# Designing a nanobody against an Apatococcus FHA domain-containing protein

Target sequence: MVQCQEPKKTRVADSLVLEVLEGPCAGASLSKNSHWLPIGRTARSKFQIKDPSISEQHAELCWTGCNWELQDLDSTCGTYVNGARLTARVTFNLKDGDLIRFGADTVAKAEIVPIPTELVTVEQYLQAECCRLVQQLKGSAELHASQLRKKWSQERSQIVNS

Starting nanobody, numbered sequentially: QVQLVESGGGVVQTGDSLMLSCTVSGHTDGIRIMGWFRQTPRKQREFVAAIRGIGDKEIYGNSVKGRFTVSRDNAKNMVYLRMNSLKPEDTAVYFCAVNVGDFVFYYDAESYNYWGQGTQVTVSS

This is the structural model for those sequences.
Amino acid sequence: MVQCQEPKKTRVADSLVLEVLEGPCAGASLSKNSHWLPIGRTARSKFQIKDPSISEQHAELCWTGCNWELQDLDSTCGTYVNGARLTARVTFNLKDGDLIRFGADTVAKAEIVPIPTELVTVEQYLQAECCRLVQQLKGSAELHASQLRKKWSQERSQIVNS
Amino acid sequence: QVQLVESGGGVVQTGDSLMLSCTVSGHTDGIRIMGWFRQTPRKQREFVAAIRGIGDKEIYGNSVKGRFTVSRDNAKNMVYLRMNSLKPEDTAVYFCAVNVGDFVFYYDAESYNYWGQGTQVTVSS
């Protein structure tokens, strides 16, 4: 009998650093080896940023298996990426070089460095590729649903106005 | 624990170049930032330069930007400071330092966990 069971593997994530460019903590560099990084003003957050305009539970970063996602946790002053305010509780696909504003004053640059290829097993590579394909399919389905919604709205508008 | 040993200090003339080396040994796996500070007798330690392990990002103090270059060699566990266009104002004891924590202010000496003994650089007129 061939035994093919393997021990549960730790997820491997790209390295993520937040470089604080503006605000009370300007000049700080934040990184932590974790797949879940809550961001907030208090020490309960793994990424603590001591800025009064930042909520205690402001935002969070999560590794999905293939990318980092940022989510605003219904913060008082909001979370902005490249100047655009994030919708609360909706995930945003974060990319290397993105500028994030937390609250009124803190601006950080996301720096995402891929895991070196020599440290990634074939299985980990395939899991990441599956993750990317799932994200692509999800995105395509959401786009299609949006297009159907617009078409429905247009058809209803024509009926009402005729 | 992490041990740091600087080398390459000495006496040079204004306009000369000099390269400092820092050998890093011990438990190096957790090192996030490798930096250089300098100190004259009557001043606090001044930040000179640092290199962040993730992405090899280089950070420079304003007084040395454009003249000094920080670099590293992971295979040899070495960090370097190349100092060009030296001025008498660069005369100081130069210290190598590393950070192993999750949070660092690059320019703040208190963010660095381990320090070398220092090496003297003297720049004559």

Every structure and binding outcome here is a computed prediction, not a measurement.

## Tyrosine in place of Val104

In the binder's CDR3 loop, Val104 formed a backbone-to-backbone hydrogen bond with target Ser29. From what the model says, tyrosine here likely weakened binding greatly. No reliable bound structure emerged, leaving the cause unclear, and the starting sequence remained the working design.

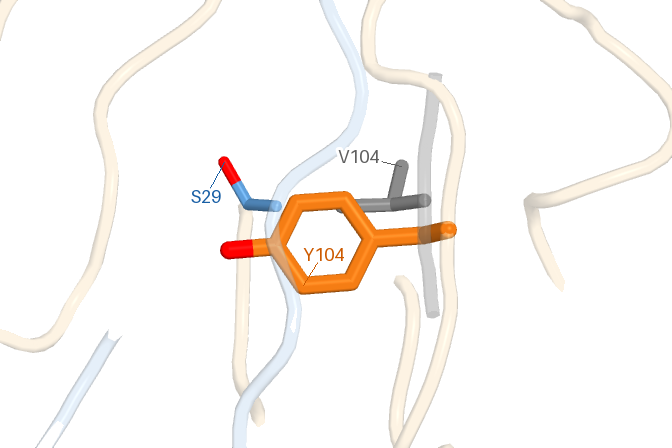
Tyrosine in place of Val104 near target Ser29, with the old side chain gray, the new one orange and the target blue. Throughout, dashed lines are the polar contacts of just the one model drawn; the text counts only contacts that most of the models share.

## Arginine in place of Phe105

Phe105, also in CDR3, lay against target Cys25, Gly27 and Ala28. The arginine mutant was predicted to bind better and became the working design. Arginine still touched Cys25 and Ala28 and added hydrogen bonds to the backbone of Pro24 and Ala26. Its polar tip likely suited this loop's carbonyls, to which phenylalanine could not donate.

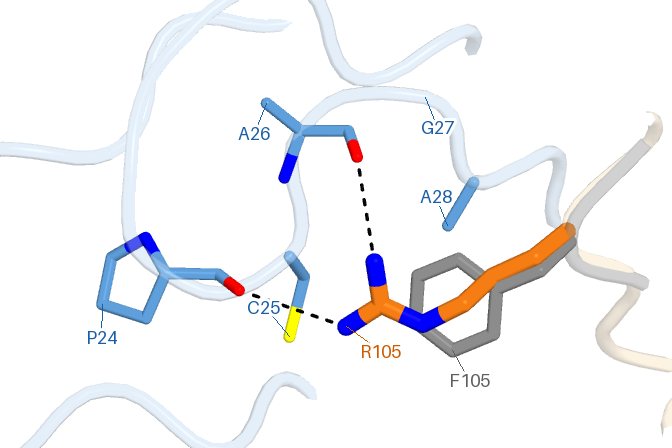
Arginine in place of Phe105, beside target Pro24 through Ala28.

## Lysine in place of Arg32, asparagine in place of Arg52, threonine in place of Tyr106

Arg32 in CDR1 rested against target Lys32. Arg52 in CDR2 touched target Val17 and formed salt bridges with Glu19 and Glu111, while Tyr106 in CDR3 hydrogen-bonded to Glu19 and Ser29. With these substitutions, the binder was predicted to grip far worse. It could not be placed reliably. Shortening two partners of Glu19 may have hurt, but no substitution was isolated.

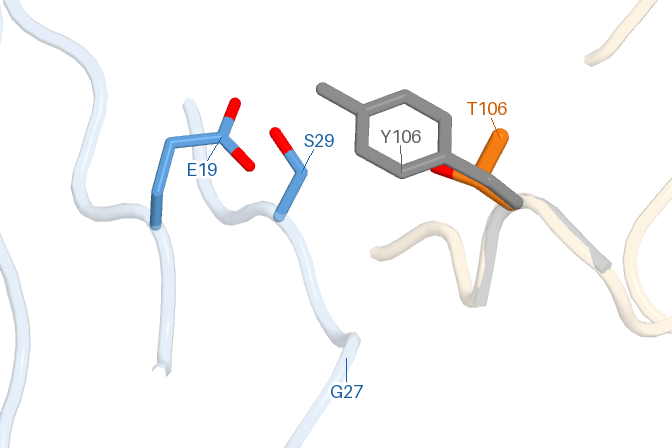
Threonine in place of Tyr106, overlaid on the earlier pose near target Glu19, Gly27 and Ser29.

## Glutamine in place of Arg32

Binder Arg32, still against target Lys32, was next changed alone. The glutamine mutant's predicted engagement faded sharply. Glutamine gained a hydrogen bond to target Ser31, so the contacts did not explain the loss.

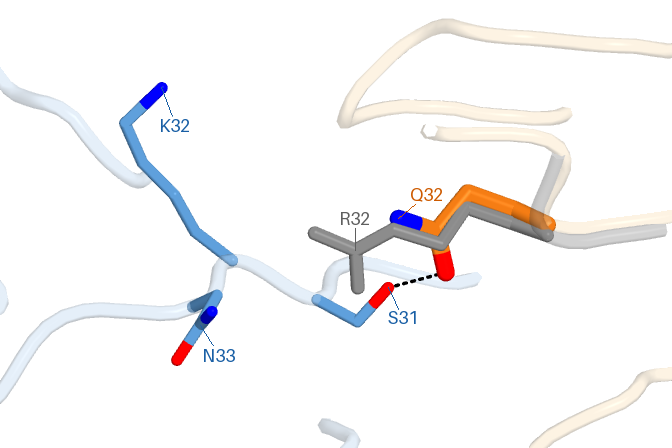
Glutamine in place of Arg32, near target Ser31, Lys32 and Asn33.

## Glutamine in place of Arg32, threonine in place of Glu58

The same substitution beside target Lys32 was paired with one at CDR2's Glu58, which had no consistent target contact. According to the model, the pair likely diminished binding severely. No dependable complex emerged, and threonine evidently offered no rescue.

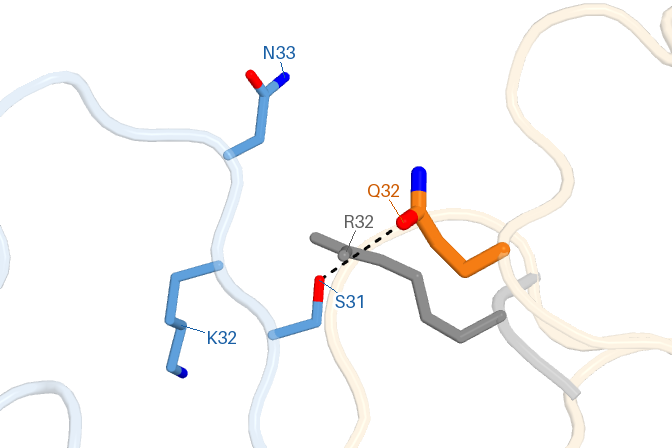
Glutamine in place of Arg32 in the double mutant, near target Ser31, Lys32 and Asn33.

## Isoleucine in place of Arg32, leucine in place of Ile54, alanine in place of Val104

Arg32 touched target Lys32, CDR2's Ile54 nestled against target Ser15, Val17 and Val113, and Val104 paired with the Ser29 backbone. This mutant was expected to bind far worse. Its position on the target was uncertain, and the loss could not be assigned to one substitution.

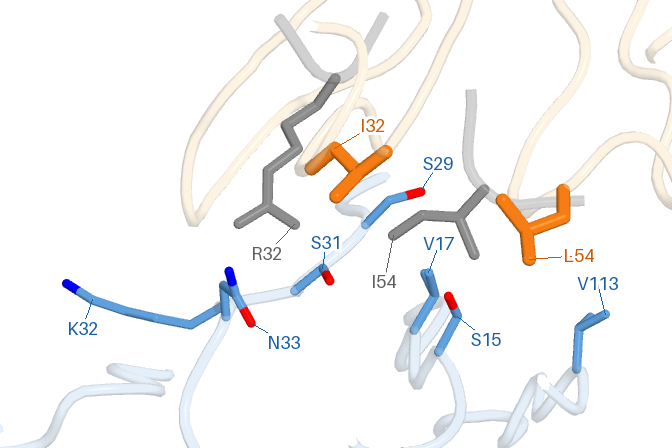
Leucine in place of Ile54 and isoleucine in place of Arg32, with target Ser15, Val17, Val113 and Lys32.

## Leucine in place of Gly53, serine in place of Asp102

Gly53 in CDR2 made no lasting target contact. Asp102 in CDR3 paired backbones with target Ser31 and formed a salt bridge with Lys32. With both substitutions, the binder was predicted to grip better, and it became the working design.

Leucine made no lasting contact either. Serine lost the salt bridge but kept the backbone bond and still touched Lys32. The charge pair therefore seemed dispensable, although either substitution could have supplied the gain.

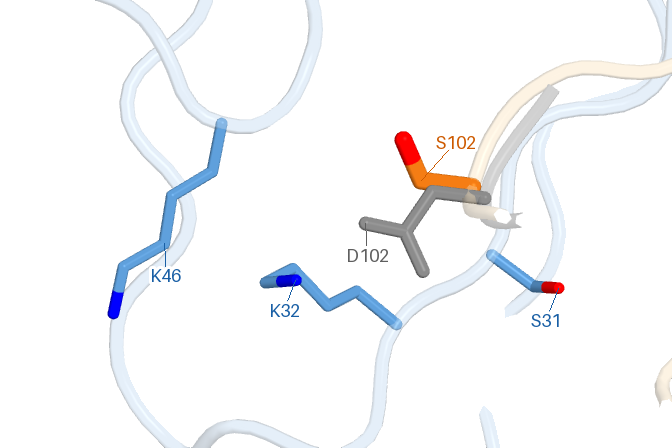
Serine in place of Asp102, near target Ser31, Lys32 and Lys46.

## Tyrosine in place of Arg52

Arg52 lay on target Val17 and bridged Glu19 and Glu111. The tyrosine mutant's modeled engagement fell steeply, and no trustworthy complex emerged. A neutral ring cannot form salt bridges, so the two glutamates probably needed arginine's positive charge.

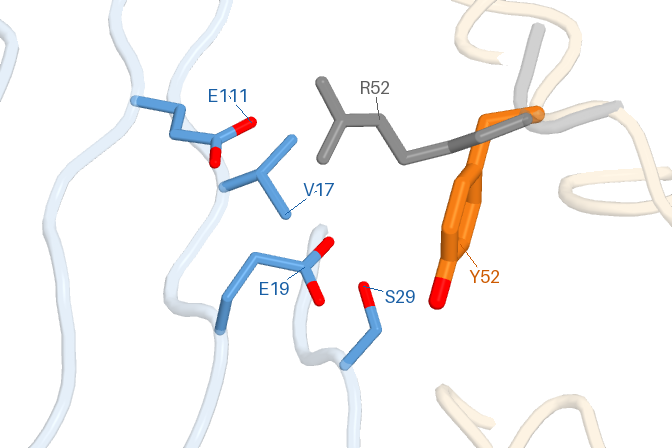
Tyrosine in place of Arg52, overlaid on the earlier pose near target Val17, Glu19 and Glu111.

## Glutamate in place of Ser102

Ser102 bonded to the backbone of target Ser31 and touched Lys32. From what the model says, glutamate likely diminished binding. It kept both contacts and restored the salt bridge to Lys32. That bridge may not have repaid the cost of partly desolvating and immobilizing a long, charged side chain.

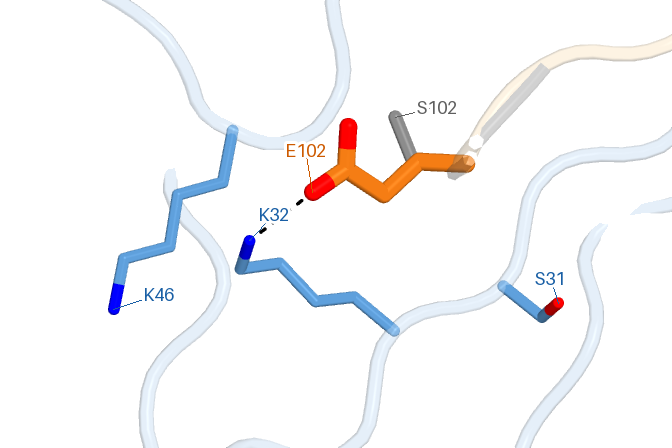
Glutamate in place of Ser102, near target Ser31, Lys32 and Lys46.

## Leucine in place of Arg32, tyrosine in place of Phe103

By now Arg32 only grazed target Ser31, Lys32 and Asn33, while CDR3's Phe103 sat on Ala28 and Leu30. The double mutant was predicted to bind worse. Leucine brushed target Ser29 and Ser31, and tyrosine kept the ring's contacts, so the structure offered no clear explanation.

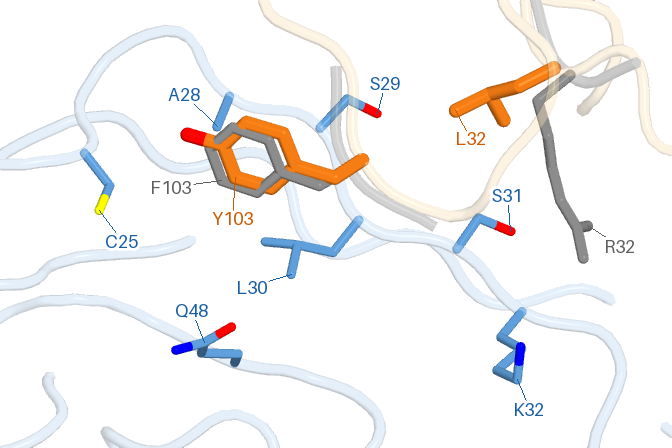
Tyrosine in place of Phe103 and leucine in place of Arg32, with target Ala28 through Lys32.

## Glutamine in place of Arg32, serine in place of Gly101, tyrosine in place of Val104

Arg32 and CDR3's Gly101 each skimmed target Ser31, and Val104 paired with the Ser29 backbone. With all three substitutions, the binder was expected to grip better, and it became the working design.

Gln32 and Tyr104 both hydrogen-bonded to target Ser31. Tyr104 also kept the backbone pairing and leaned on Ser29, while Ser101 made no persistent contact. Elsewhere, binder Lys57 gained a salt bridge to Glu19 and Arg105 reached Gly27, though Arg105 lost its bond to Pro24 and Tyr106 its packing against Ser29.

Glutamine and tyrosine had each lowered predicted binding sharply when introduced alone into earlier designs. Their effects apparently depended on each other, on Ser101 or on the intervening substitutions.

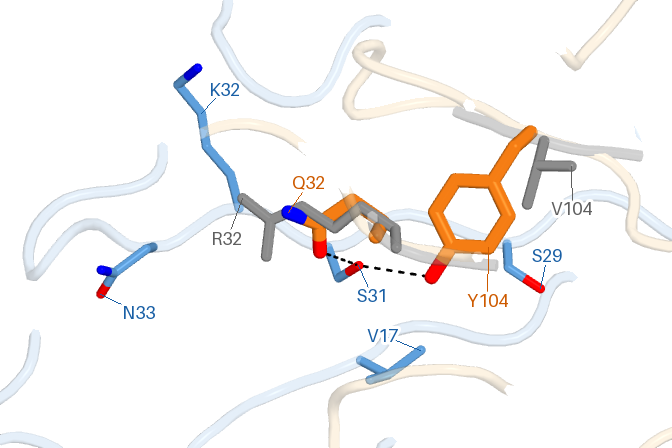
Tyrosine in place of Val104 and glutamine in place of Arg32, near target Ser29 and Ser31.

## Lysine in place of Phe103, histidine in place of Tyr106

Phe103 covered target Cys25, Ala28 and Leu30, and Tyr106 hydrogen-bonded to Glu19. This mutant's predicted engagement dropped markedly. Lysine lost Cys25, histidine had no stable contact, and binder Lys57 and Ser102 lost their bonds to target Glu19 and Lys46. Both a charge on the nonpolar patch and the shorter reach at position 106 may have hurt.

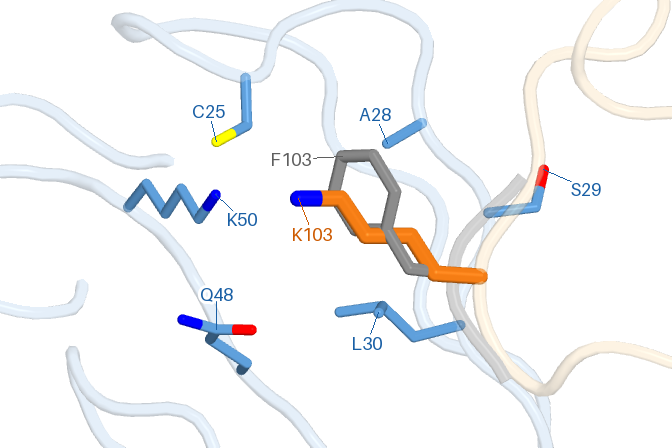
Lysine in place of Phe103, near target Cys25, Ala28 and Leu30.

## Alanine in place of Tyr104, tyrosine in place of Arg105

Tyr104 engaged target Ser29 and Ser31, while Arg105 bonded to the Ala26 backbone and touched Gly27 and Ala28. According to the model, these substitutions likely weakened binding greatly. Alanine kept only the backbone pairing, and Tyr105 lay on Cys25, Gly27 and Ala28 without a hydrogen bond. Losing polar contacts at both positions was a plausible cause.

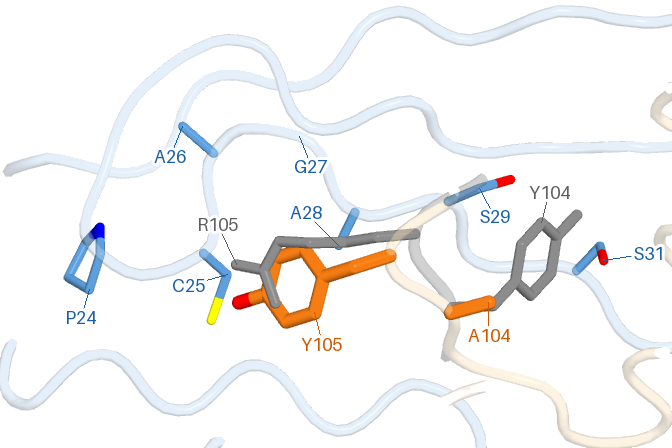
Tyrosine in place of Arg105 and alanine in place of Tyr104, along target Pro24 through Ser29 and Ser31.

## Alanine in place of Gly55, phenylalanine in place of Lys57

In CDR2, Gly55 just brushed target Val113, and Lys57 formed a salt bridge with Glu19. The mutant was expected to bind much worse, and it could not be positioned with confidence. Removing a positive charge or restricting the loop's backbone could each have been responsible.

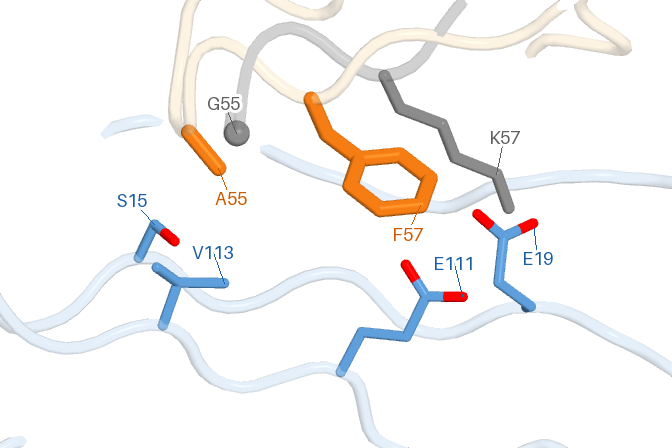
Phenylalanine in place of Lys57 and alanine in place of Gly55, near target Glu19, Glu111 and Val113.

## Isoleucine in place of Phe103, valine in place of Tyr106

Phe103 again began on target Cys25, Ala28 and Leu30, with Tyr106 at Glu19. With these substitutions, the binder was predicted to grip far worse. Isoleucine touched Leu30 and Gln48 instead, valine had no steady partner, and Tyr104 lost its bond to Ser31. The smaller, branched side chains probably could not span what the rings had.

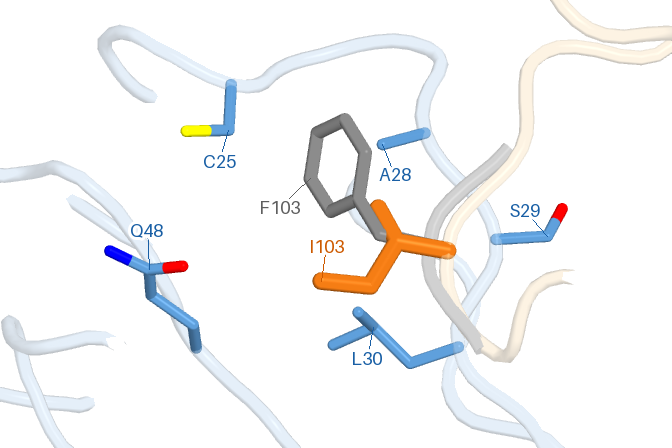
Isoleucine in place of Phe103, near target Ala28, Leu30 and Gln48.

## The final design and the target's preferences

The best design carried Gln32, Leu53, Ser101, Ser102, Tyr104 and Arg105. It had a confidently modeled interface and was predicted to bind far better than the starting nanobody.

Final sequence: QVQLVESGGGVVQTGDSLMLSCTVSGHTDGIQIMGWFRQTPRKQREFVAAIRLIGDKEIYGNSVKGRFTVSRDNAKNMVYLRMNSLKPEDTAVYFCAVNVSSFYRYYDAESYNYWGQGTQVTVSS

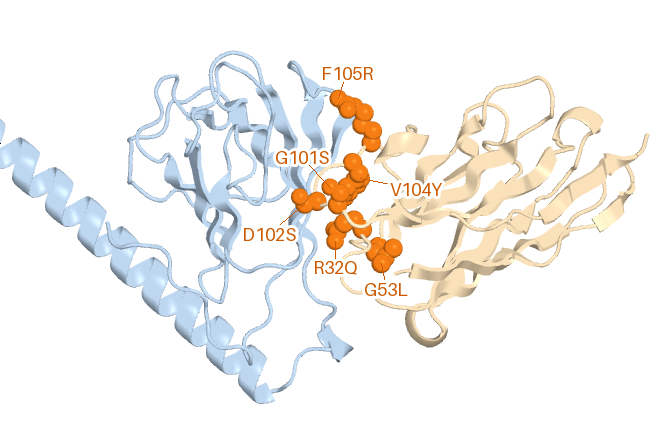
The final complex, with the target pale blue, the binder pale orange and the side chains that differ from the start as orange spheres.

The predictions favored a CDR3 that paired backbones with target Ser29 and Ser31 through positions 104 and 102. Small, neutral serine suited 102, and a long hydrogen-bond donor, arginine, suited 105 beside the Ala26 backbone. Gln32 and Tyr104 supplied hydrogen bonds to Ser31, but were favored only in combination, in a design that also held Ser101.

Target Glu19 and Glu111 favored the positive charge of Arg52, with Lys57 and Tyr106 also engaging Glu19. Nonpolar contact came from Ile54 on Val17 and Val113, and from Phe103 on Cys25, Ala28 and Leu30. Positions 54, 57, 103 and 106 were changed only in combinations, so their individual needs were less certain.

The predictions argued against removing the positive charges facing the glutamates, giving up the rings at 103 and 106, or placing glutamate at 102 for the sake of a salt bridge.